The surface this antibody Fv covered had two patches, one built around a methionine and the other around a tyrosine and a second methionine, with a short loop between them. It belonged to the cellobiose-specific IIB component of the PTS system from Bacillota. Every structure and effect described here was predicted, and no binding was measured.

Target sequence: MKKIVLICVAGMSTSLLVSHMRDAAKADNYECEINAYPIANAPNVIPEADIVLLGPQVKYMANKLKTEYPEKLIEAIDMRVYGMIDGKGALAQARRVMGE

Starting design: VH: QVQLVQSGAEVKKPGASVKVSCKASGYTFTDYSMHWVRQAPGQGLEWIGEFWPLIREINYNEKFKSKATMTVDTSTNTAYMELSSLRSEDTAVYYCASSNIWDLPGKLEYWGQGTLVTVSS VL: DIQMTQSPSSLSASVGDRVTITCSASSSLPLLYWYQQKPGKAPKLLIYDASNLQSGVPSRFSGSGSGTDYTFTISSLQPEDIATYYCQQYYVGHTTFGQGTKVEIK

The predicted pose of the binder on its target:
């Protein structure tokens, strides 16, 4: 069971994106946990994640976070995928980066 | 050739509202976030908030959350900021400024000329 | 509440002097910027990400620092450098400016 963690600025777009990702996972019978957190939670949630997806306003931290967590998969969410609230696209990005 | 052109100066009475516009040209409007910054006479810069048109997200400085409403019109490449319930301490020059969302966020590379809003009885 | 502490609030120096301005950021991983503002004009970006010179900005301007403490330097003050200088931090969707430093010629 994969743990997909989003690190984003809290808001309606993030909540909708997570909901749409969960719907896409259910449609594919893909067992995973998908949750979003603010950057302040990073030390508590990144260690448990199989992949970390960064929201647009957090994207600039990607290299620093990869240095702090060198064995973690950490990627910025495609900006258009985030803006279109494309849950299927975001889930597909996560699975591709995980090698699935 | 990038320009941010703001609407003209406004004089308002306490309790009124004002809407300032900022028209962008010379870049793709959705590639940039639009920021609003105010400066009272003789004072420093104060950030009001940012709007990201591409992802439809707005972040306000908490101080201005009930004072300012930011919107955009992507068909005219124009950002707007409306200030409500104006008081004399809202007298300031209001700037728009833009930052490339594909580069570093908050990098205010382009600035409008400023719009003086004067609130007096 | 995110804050920036900028120091000094003003200074007076001679042409050719080295000028140093400091900022302390309240966040742990900020993006840090420096701006110049001349009277009656909009601010102009000079330094981005603490130490990078914006295109077209003279090399006498520089920035350094990391974490919470940042420094802006004019290596040899020129008459046209009379202005107010601002630091700015960006942290996860929020921007804060320092209070400003007014630079004058003796």
């Amino acid at each position: 069971m994969k743990k997909i963690v989003l690190i984003c600025v809290a808001g309606m777009s993030t909540s909708l994106l997570v909901s749409h990702m969960r719907d896409a996972a259910k449609a594919d019978n893909y067992e995973c946990e998908i949750n979003a957190y603010p950057i302040a939670n990073a030390p508590n949630v990144i260690p448990e994640a199989d992949i970390v997806l960064l929201g647009p306003q957090v994207k600039y931290m990607a290299n620093k976070l990869k240095t702090e967590y060198p064995e973690k998969l950490i990627e910025a969410i495609d900006m258009r995928v985030y803006g279109m609230i494309d849950g299927k696209g975001a889930l597909a990005q996560a699975r591709r980066v995980m090698g699935e | 050739q990038v320009q941010l052109v703001q609407s003209g100066a406004e004089v308002k009475k306490p309790g009124a509202s004002v809407k300032v516009s900022c028209k962008a040209s010379g870049y793709t409007f959705t590639d940039y976030s639009m920021h609003w910054v105010r400066q009272a006479p003789g004072q420093g810069l104060e950030w009001i908030g940012e709007f990201w048109p591409l992802i439809r997200e707005i972040n306000y400085n908490e101080k201005f959350k009930s004072k300012a409403t930011m919107t955009v019109d992507t068909s005219t490449n124009t950002a707007y900021m409306e200030l409500s319930s104006l008081r004399s301490e809202d007298t300031a020059v209001y700037y728009c400024a833009s930052s490339n969302i594909w580069d570093l966020p908050g990098k205010l590379e382009y600035w409008g000329q400023g719009t003086l809003v004067t609130v007096s009885s | 509440d995110i804050q920036m502490t900028q120091s000094p609030s003003s200074l007076s120096a001679s042409v050719g002097d080295r000028v140093t301005i400091t900022c302390s950021a309240s966040s742990s991983l900020p993006l840090l910027y420096w701006y110049q503002q001349k009277p009656g004009k909009a601010p102009k970006l000079l330094i981005y990400d603490a130490s990078n010179l914006q295109s077209g900005v003279p090399s006498r301007f520089s920035g350094s620092g990391s974490g919470t403490d940042y420094t802006f330097t004019i290596s040899s003050l020129q008459p046209e450098d009379i202005a107010t200088y601002y630091c700015q931090q960006y942290y996860v969707g929020h921007t804060t400016f320092g209070q400003g430093t007014k630079v004058e010629i003796k």

Numbering is sequential along each chain, and binder residues carry a VH or VL prefix. At the start, CDR-H2 and CDR-H3 surrounded target M79, CDR-H2 also reached Q57 and Y82, and VL covered Y60 and M61.

## Mutant 1

The first mutant paired VH I101→P with VL P30→G. The isoleucine had rested on target M79, while the original proline had no lasting contact. The modelled interface deteriorated. VH P101 only grazed M79, and VH I55 lost that contact too, so poorer coverage of the methionine may have outweighed new hydrogen bonds elsewhere.

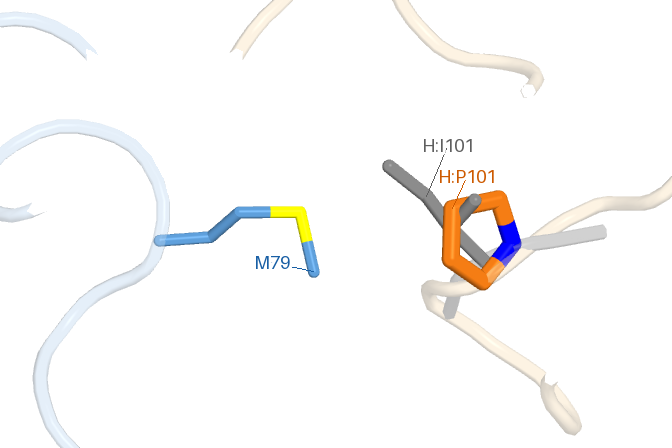
VH I101→P beside target M79, with the old side chain gray, the new one orange and the target blue. Throughout, dashed lines are the polar contacts of just the one model drawn; a bond that most other predictions lack is treated as absent in the text.

## Mutant 2

VH P105→V changed a residue lying against target Y60, and VL L29→W one touching M61 and K64. The pair came out behind in the prediction. Valine kept Y60 and tryptophan added E68, so the contacts did not explain the loss.

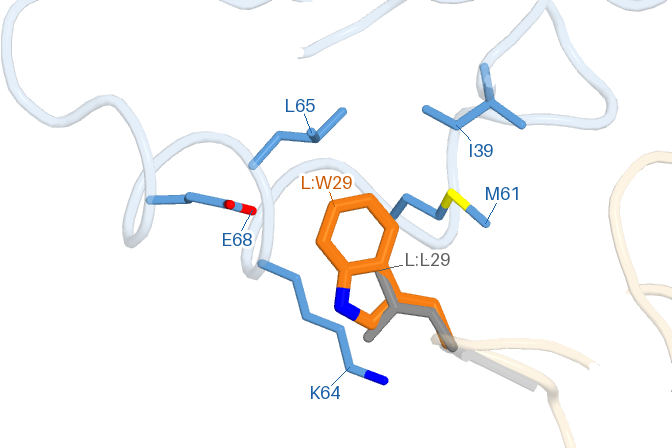
VL L29→W among target M61, K64 and E68.

## Mutant 3

Next came VH R56→E, VL L31→R and VL Y90→W. The original arginine had hydrogen-bonded to the backbone of target G83, and both VL residues had touched Y60. This was computed to be strongly unfavorable. No reliable binding arrangement emerged, leaving it a guess whether the altered charges or the extra bulk mattered.

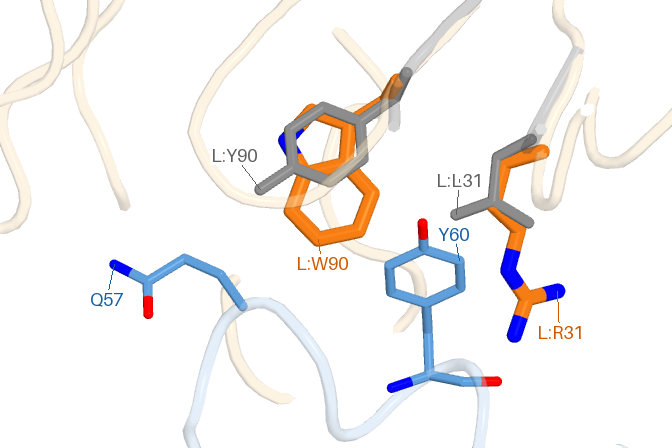
VL L31→R and Y90→W, overlaid on the earlier pose near target Q57 and Y60.

## Mutant 4

VH L54→F and VL L29→W replaced two leucines, the first against target M79, the second against M61 and K64. The modelled interface improved, and this became the current lead. Phenylalanine spanned M79 and R80, while tryptophan touched only K64. The broad ring at VH 54 was a plausible source of the gain, though it was never tested alone.

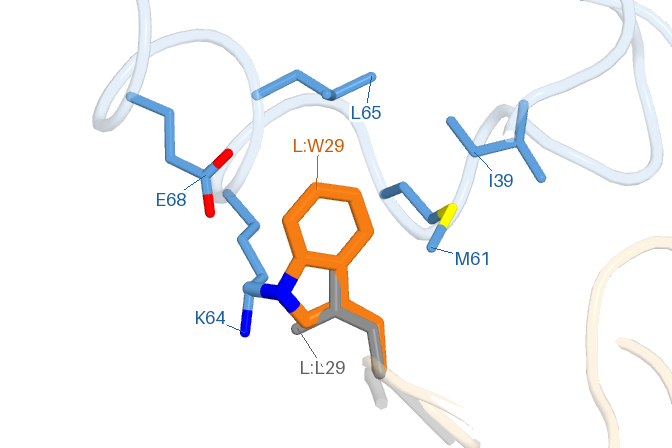
VL L29→W with target I39, M61 and K64.

## Mutant 5

VH I55→V shortened a side chain nestled among target P56, M79, Y82 and G83, and VH I101→L reshaped one on M79. The mutant fell far behind the current lead in the prediction. Leucine retained M79, but valine lost P56 and M79, suggesting it was too short to fill this largely nonpolar site.

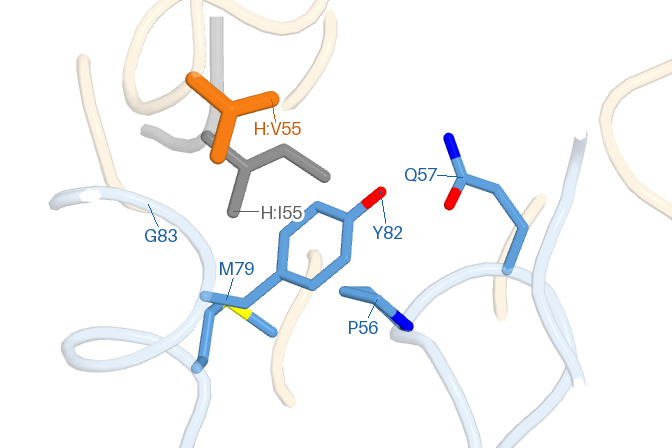
VH I55→V among target P56, M79, Y82 and G83.

## Mutant 6

VH I55→Y enlarged that same nestled residue, while VL Y90→L removed a ring lying on target Y60. The modelled interface deteriorated sharply. Both new residues kept the old partners, but VH W52 lost P56. Crowding by the new tyrosine, or loss of the aromatic pairing with Y60, could have been responsible.

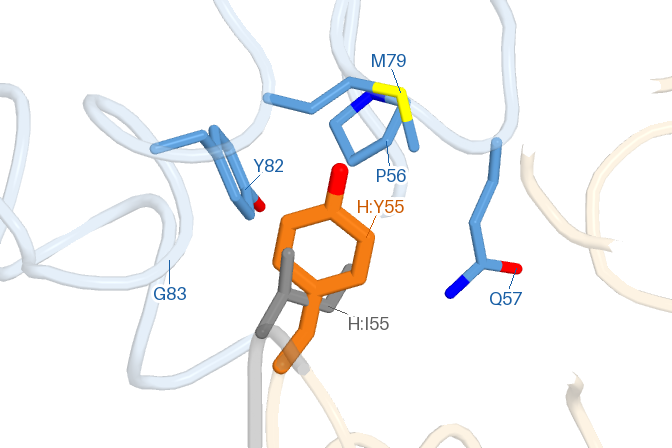
VH I55→Y among target P56, M79, Y82 and G83.

## Mutant 7

Two phenylalanines entered through VH I101→F and VL Y91→F, replacing residues that touched target M79 and I39, respectively. The combination was computed to be highly unfavorable. VH F101 reached P56 as well as M79, and VL F91 traded I39 for M61. These contacts offered no clear cause, although a ring may have been too bulky at VH 101.

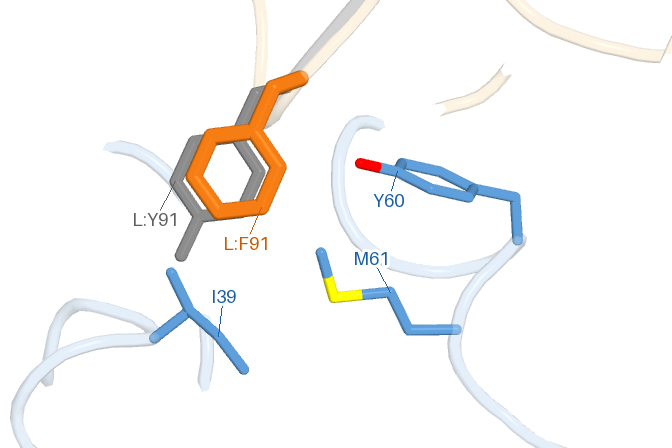
VL Y91→F near target I39, Y60 and M61.

## Mutant 8

This mutant combined VH F54→W, VH N59→L and VL Y90→W. Phenylalanine had covered target M79 and R80, asparagine had brushed V9 and Q57, and tyrosine had met Y60. It came out far behind in the prediction. VH W54 hydrogen-bonded to the M79 backbone and touched R80 and G83, VH L59 merely grazed V9, and VL W90 added Q57. Meanwhile VH I55 lost M79 and G83, perhaps displaced by its larger neighbor.

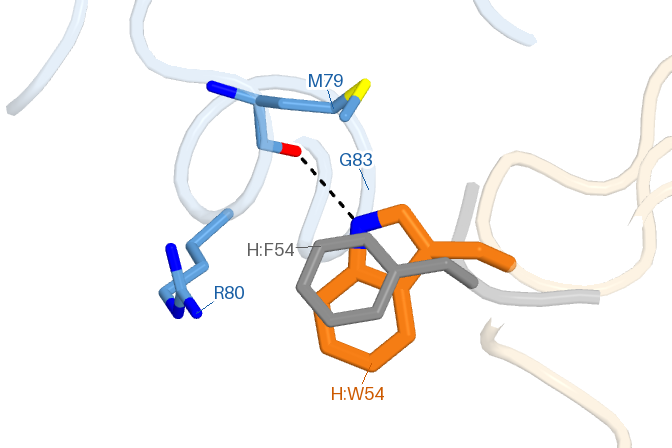
VH F54→W beside target M79, R80 and G83.

## Mutant 9

The substitutions were VH L108→M, VL W29→Y and VL V92→A. Leucine had lacked a stable contact, tryptophan had touched target K64, and valine had met I39 while its backbone hydrogen-bonded to Y60. The prediction put this mutant ahead, and all three were carried forward.

VL Y29 lay against I39, M61, K64, L65 and E68, with a hydrogen bond to E68 and a backbone one to Y60. Alanine kept the backbone bond, and methionine made no lasting contact. Tyrosine probably suited this mixed surface, its ring covering nonpolar atoms and its hydroxyl meeting the carboxylate, but its contribution was not isolated.

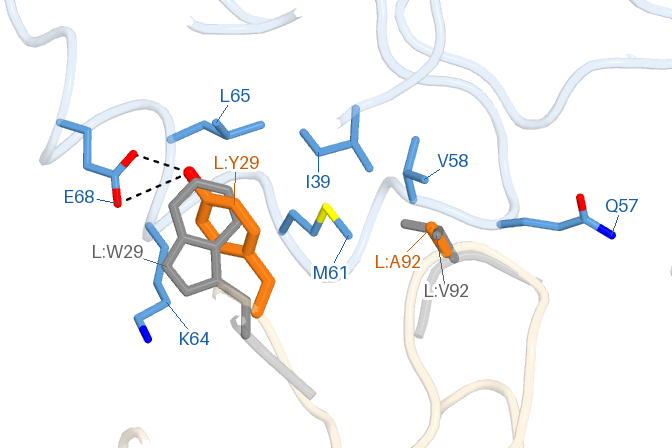
VL W29→Y and V92→A with target I39, M61, K64, L65 and E68.

## Mutant 10

VH F54→L restored leucine at the position covering target M79 and R80. Alongside it, VL Y29→D replaced the tyrosine bonded to E68, and VL Y91→Q the one on I39 and M61. The modelled interface deteriorated. Leucine lost R80, aspartate made only a salt bridge to K64, and glutamine just skimmed Y60. A charge pair apparently could not make up for the lost aromatic coverage.

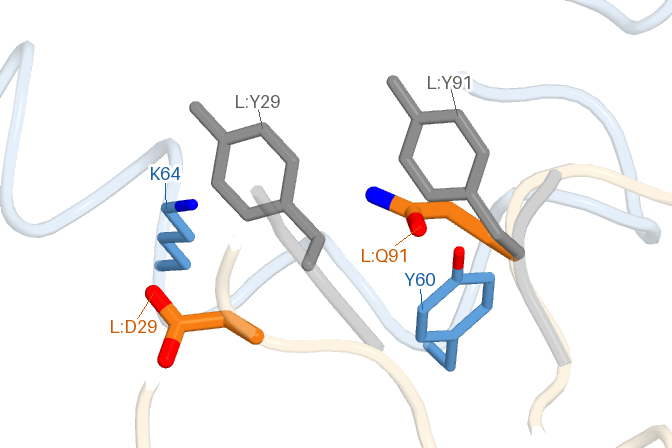
VL Y29→D and Y91→Q near target Y60 and K64, with the old binder overlaid on the new pose.

## Mutant 11

VH I55→S and VL Y29→A introduced small side chains. In the current lead, isoleucine touched target P56, Q57, Y82 and G83 and made a backbone hydrogen bond to S13, while tyrosine covered the patch around K64. The result was computed to be very unfavorable. Serine kept only Y82 and alanine had no persistent partner, which likely left both patches underfilled.

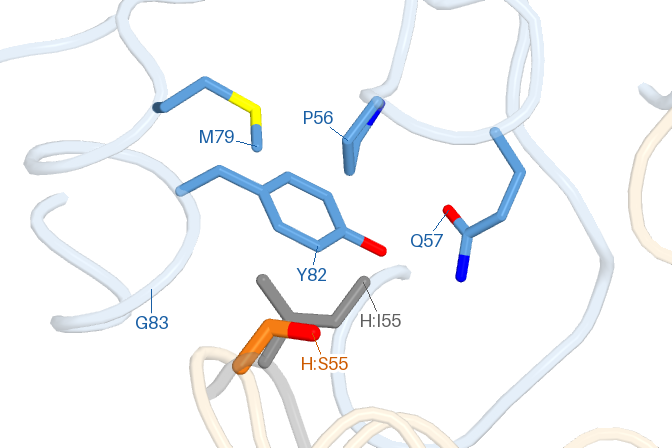
VH I55→S among target P56, Q57, Y82 and G83.

## Mutant 12

VL Y91→F altered the ring on target I39 and M61, and VL G93→R replaced a glycine that brushed V9 and Q57. This mutant finished far behind in the prediction. Phenylalanine kept only I39, while arginine touched V9 and hydrogen-bonded to Q57 and the A10 backbone. Confining a large charged residue, or losing glycine's flexibility, may have cost more than those bonds returned.

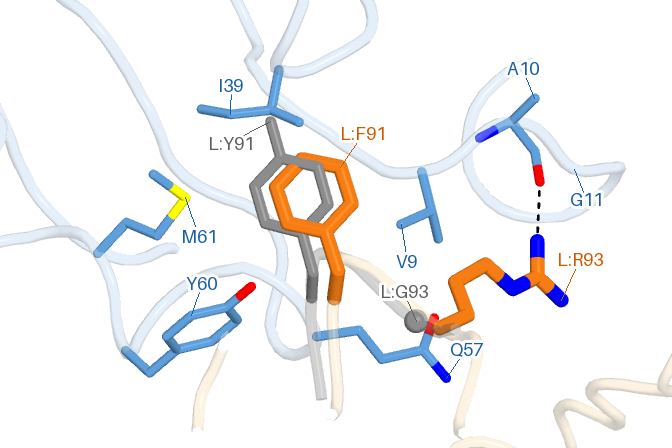
VL Y91→F and G93→R with target V9, A10, I39, Q57 and M61.

## Mutant 13

VL Y29→S and VL Y91→L replaced the tyrosines that shared target I39 and M61, the former also reaching Y60, K64, L65 and E68. The change was computed to be unfavorable. Serine touched and hydrogen-bonded to K64 alone, and leucine scarcely reached Y60. Uncovering I39 and M61 was a likely cause.

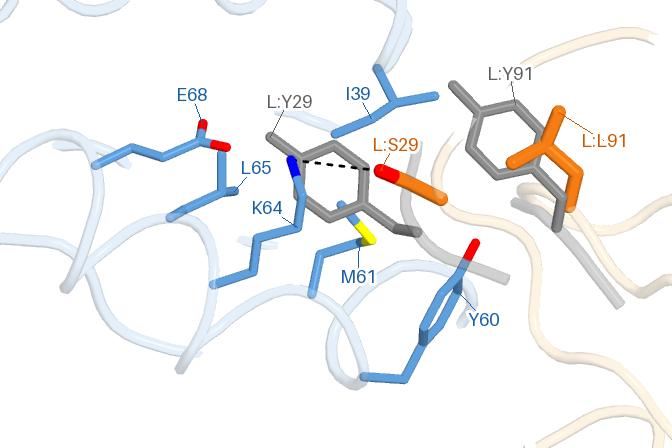
VL Y29→S and Y91→L near target I39, Y60, M61 and K64.

## Mutant 14

VL Y29→H put a different ring on the patch around target K64, and VL L31→I changed a residue against Y60. The mutant trailed the current lead in the prediction. Isoleucine preserved its contact, but histidine held only K64, probably lacking the reach to cover the patch and bond to E68.

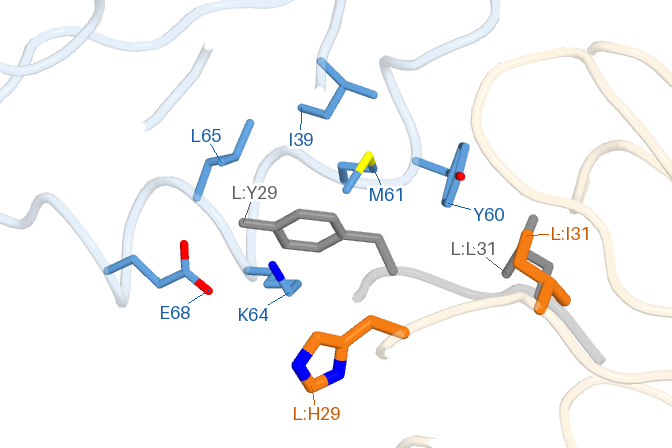
VL Y29→H and L31→I with target Y60, K64 and E68.

## Mutant 15

VL Y29→S, Y91→R and G93→L changed both tyrosines over target I39 and M61, plus the glycine near V9 and Q57. The modelled interface deteriorated severely. The binder could not be placed with confidence, so lost rings and a crowded CDR-L3 remained only possible explanations.

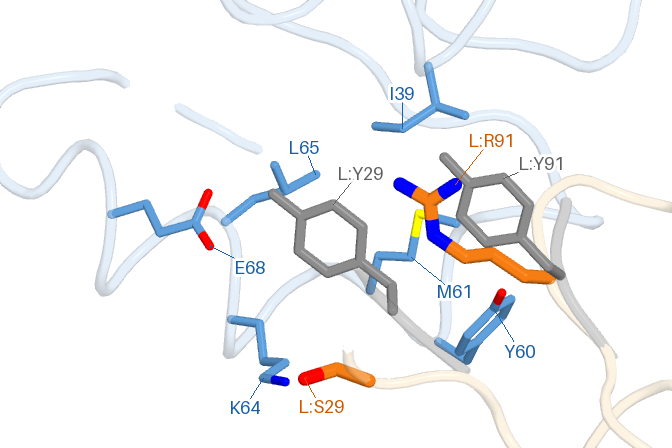
VL Y29→S and Y91→R, overlaid on the earlier pose near target I39, M61 and K64.

## Mutant 16

VH N59→D replaced the asparagine that brushed target V9 and Q57, and VL Y91→F the tyrosine on I39 and M61. The pair was computed to be favorable and became the current lead. Aspartate settled against Q57 with a hydrogen bond, and phenylalanine kept both partners. VH E57 also gained a hydrogen bond to Y82, and VL S28 a backbone one to K64. A carboxylate accepting a bond from the glutamine amide plausibly helped, though neither substitution was tried alone.

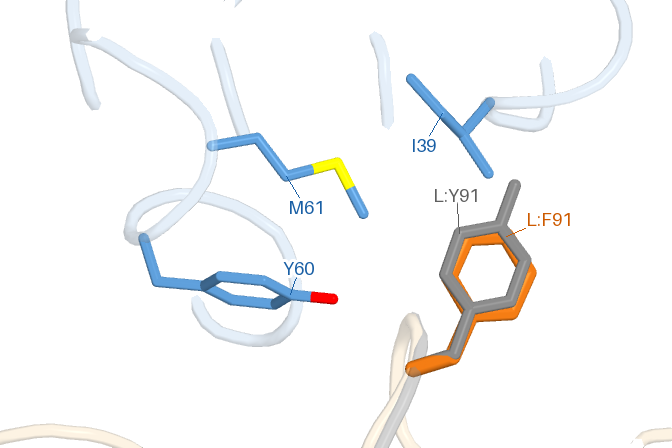
VL Y91→F beside target I39, Y60 and M61.

## What the target asked of a binder

Mutant 16 was the best overall, far ahead of the start in the prediction and with a confidently modelled interface. It carried VH L54→F, N59→D and L108→M, with VL L29→Y, Y91→F and V92→A.

Final design: VH: QVQLVQSGAEVKKPGASVKVSCKASGYTFTDYSMHWVRQAPGQGLEWIGEFWPFIREIDYNEKFKSKATMTVDTSTNTAYMELSSLRSEDTAVYYCASSNIWDLPGKMEYWGQGTLVTVSS VL: DIQMTQSPSSLSASVGDRVTITCSASSSYPLLYWYQQKPGKAPKLLIYDASNLQSGVPSRFSGSGSGTDYTFTISSLQPEDIATYYCQQYFAGHTTFGQGTKVEIK

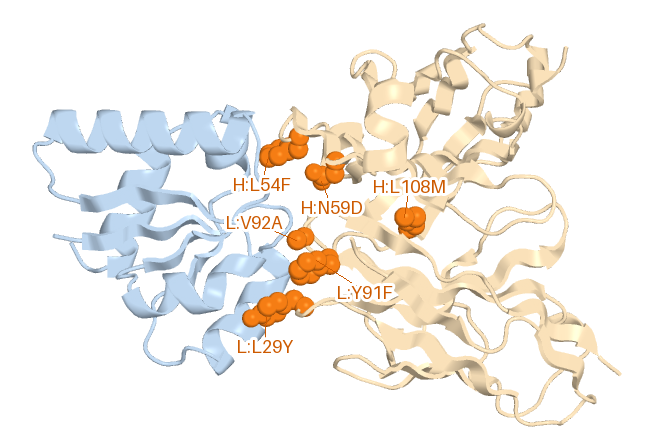
The final complex, with the target pale blue, the binder pale orange and side chains that differ from the start as orange spheres.

Around target M79, the predictions favored closely fitted nonpolar side chains: phenylalanine at VH 54 and isoleucine at VH 55 and 101, supported by VH W102. At target Q57 they favored the hydrogen-bond acceptors VH E57 and D59, beside the ring of VH W52.

On the other patch, they favored tyrosine at VL 29, bridging nonpolar surface and target E68, and an aromatic ring at VL 91 over I39 and M61. Target Y60 stayed enclosed by VH P105, VL L31 and VL Y90, with a backbone bond from VL 92.

Mutants fared worse in the predictions when they resized VH 55, replaced the tyrosine at VL 29 or 90, or put a large residue in place of VL G93. Because substitutions always came in groups, each of these preferences was an inference.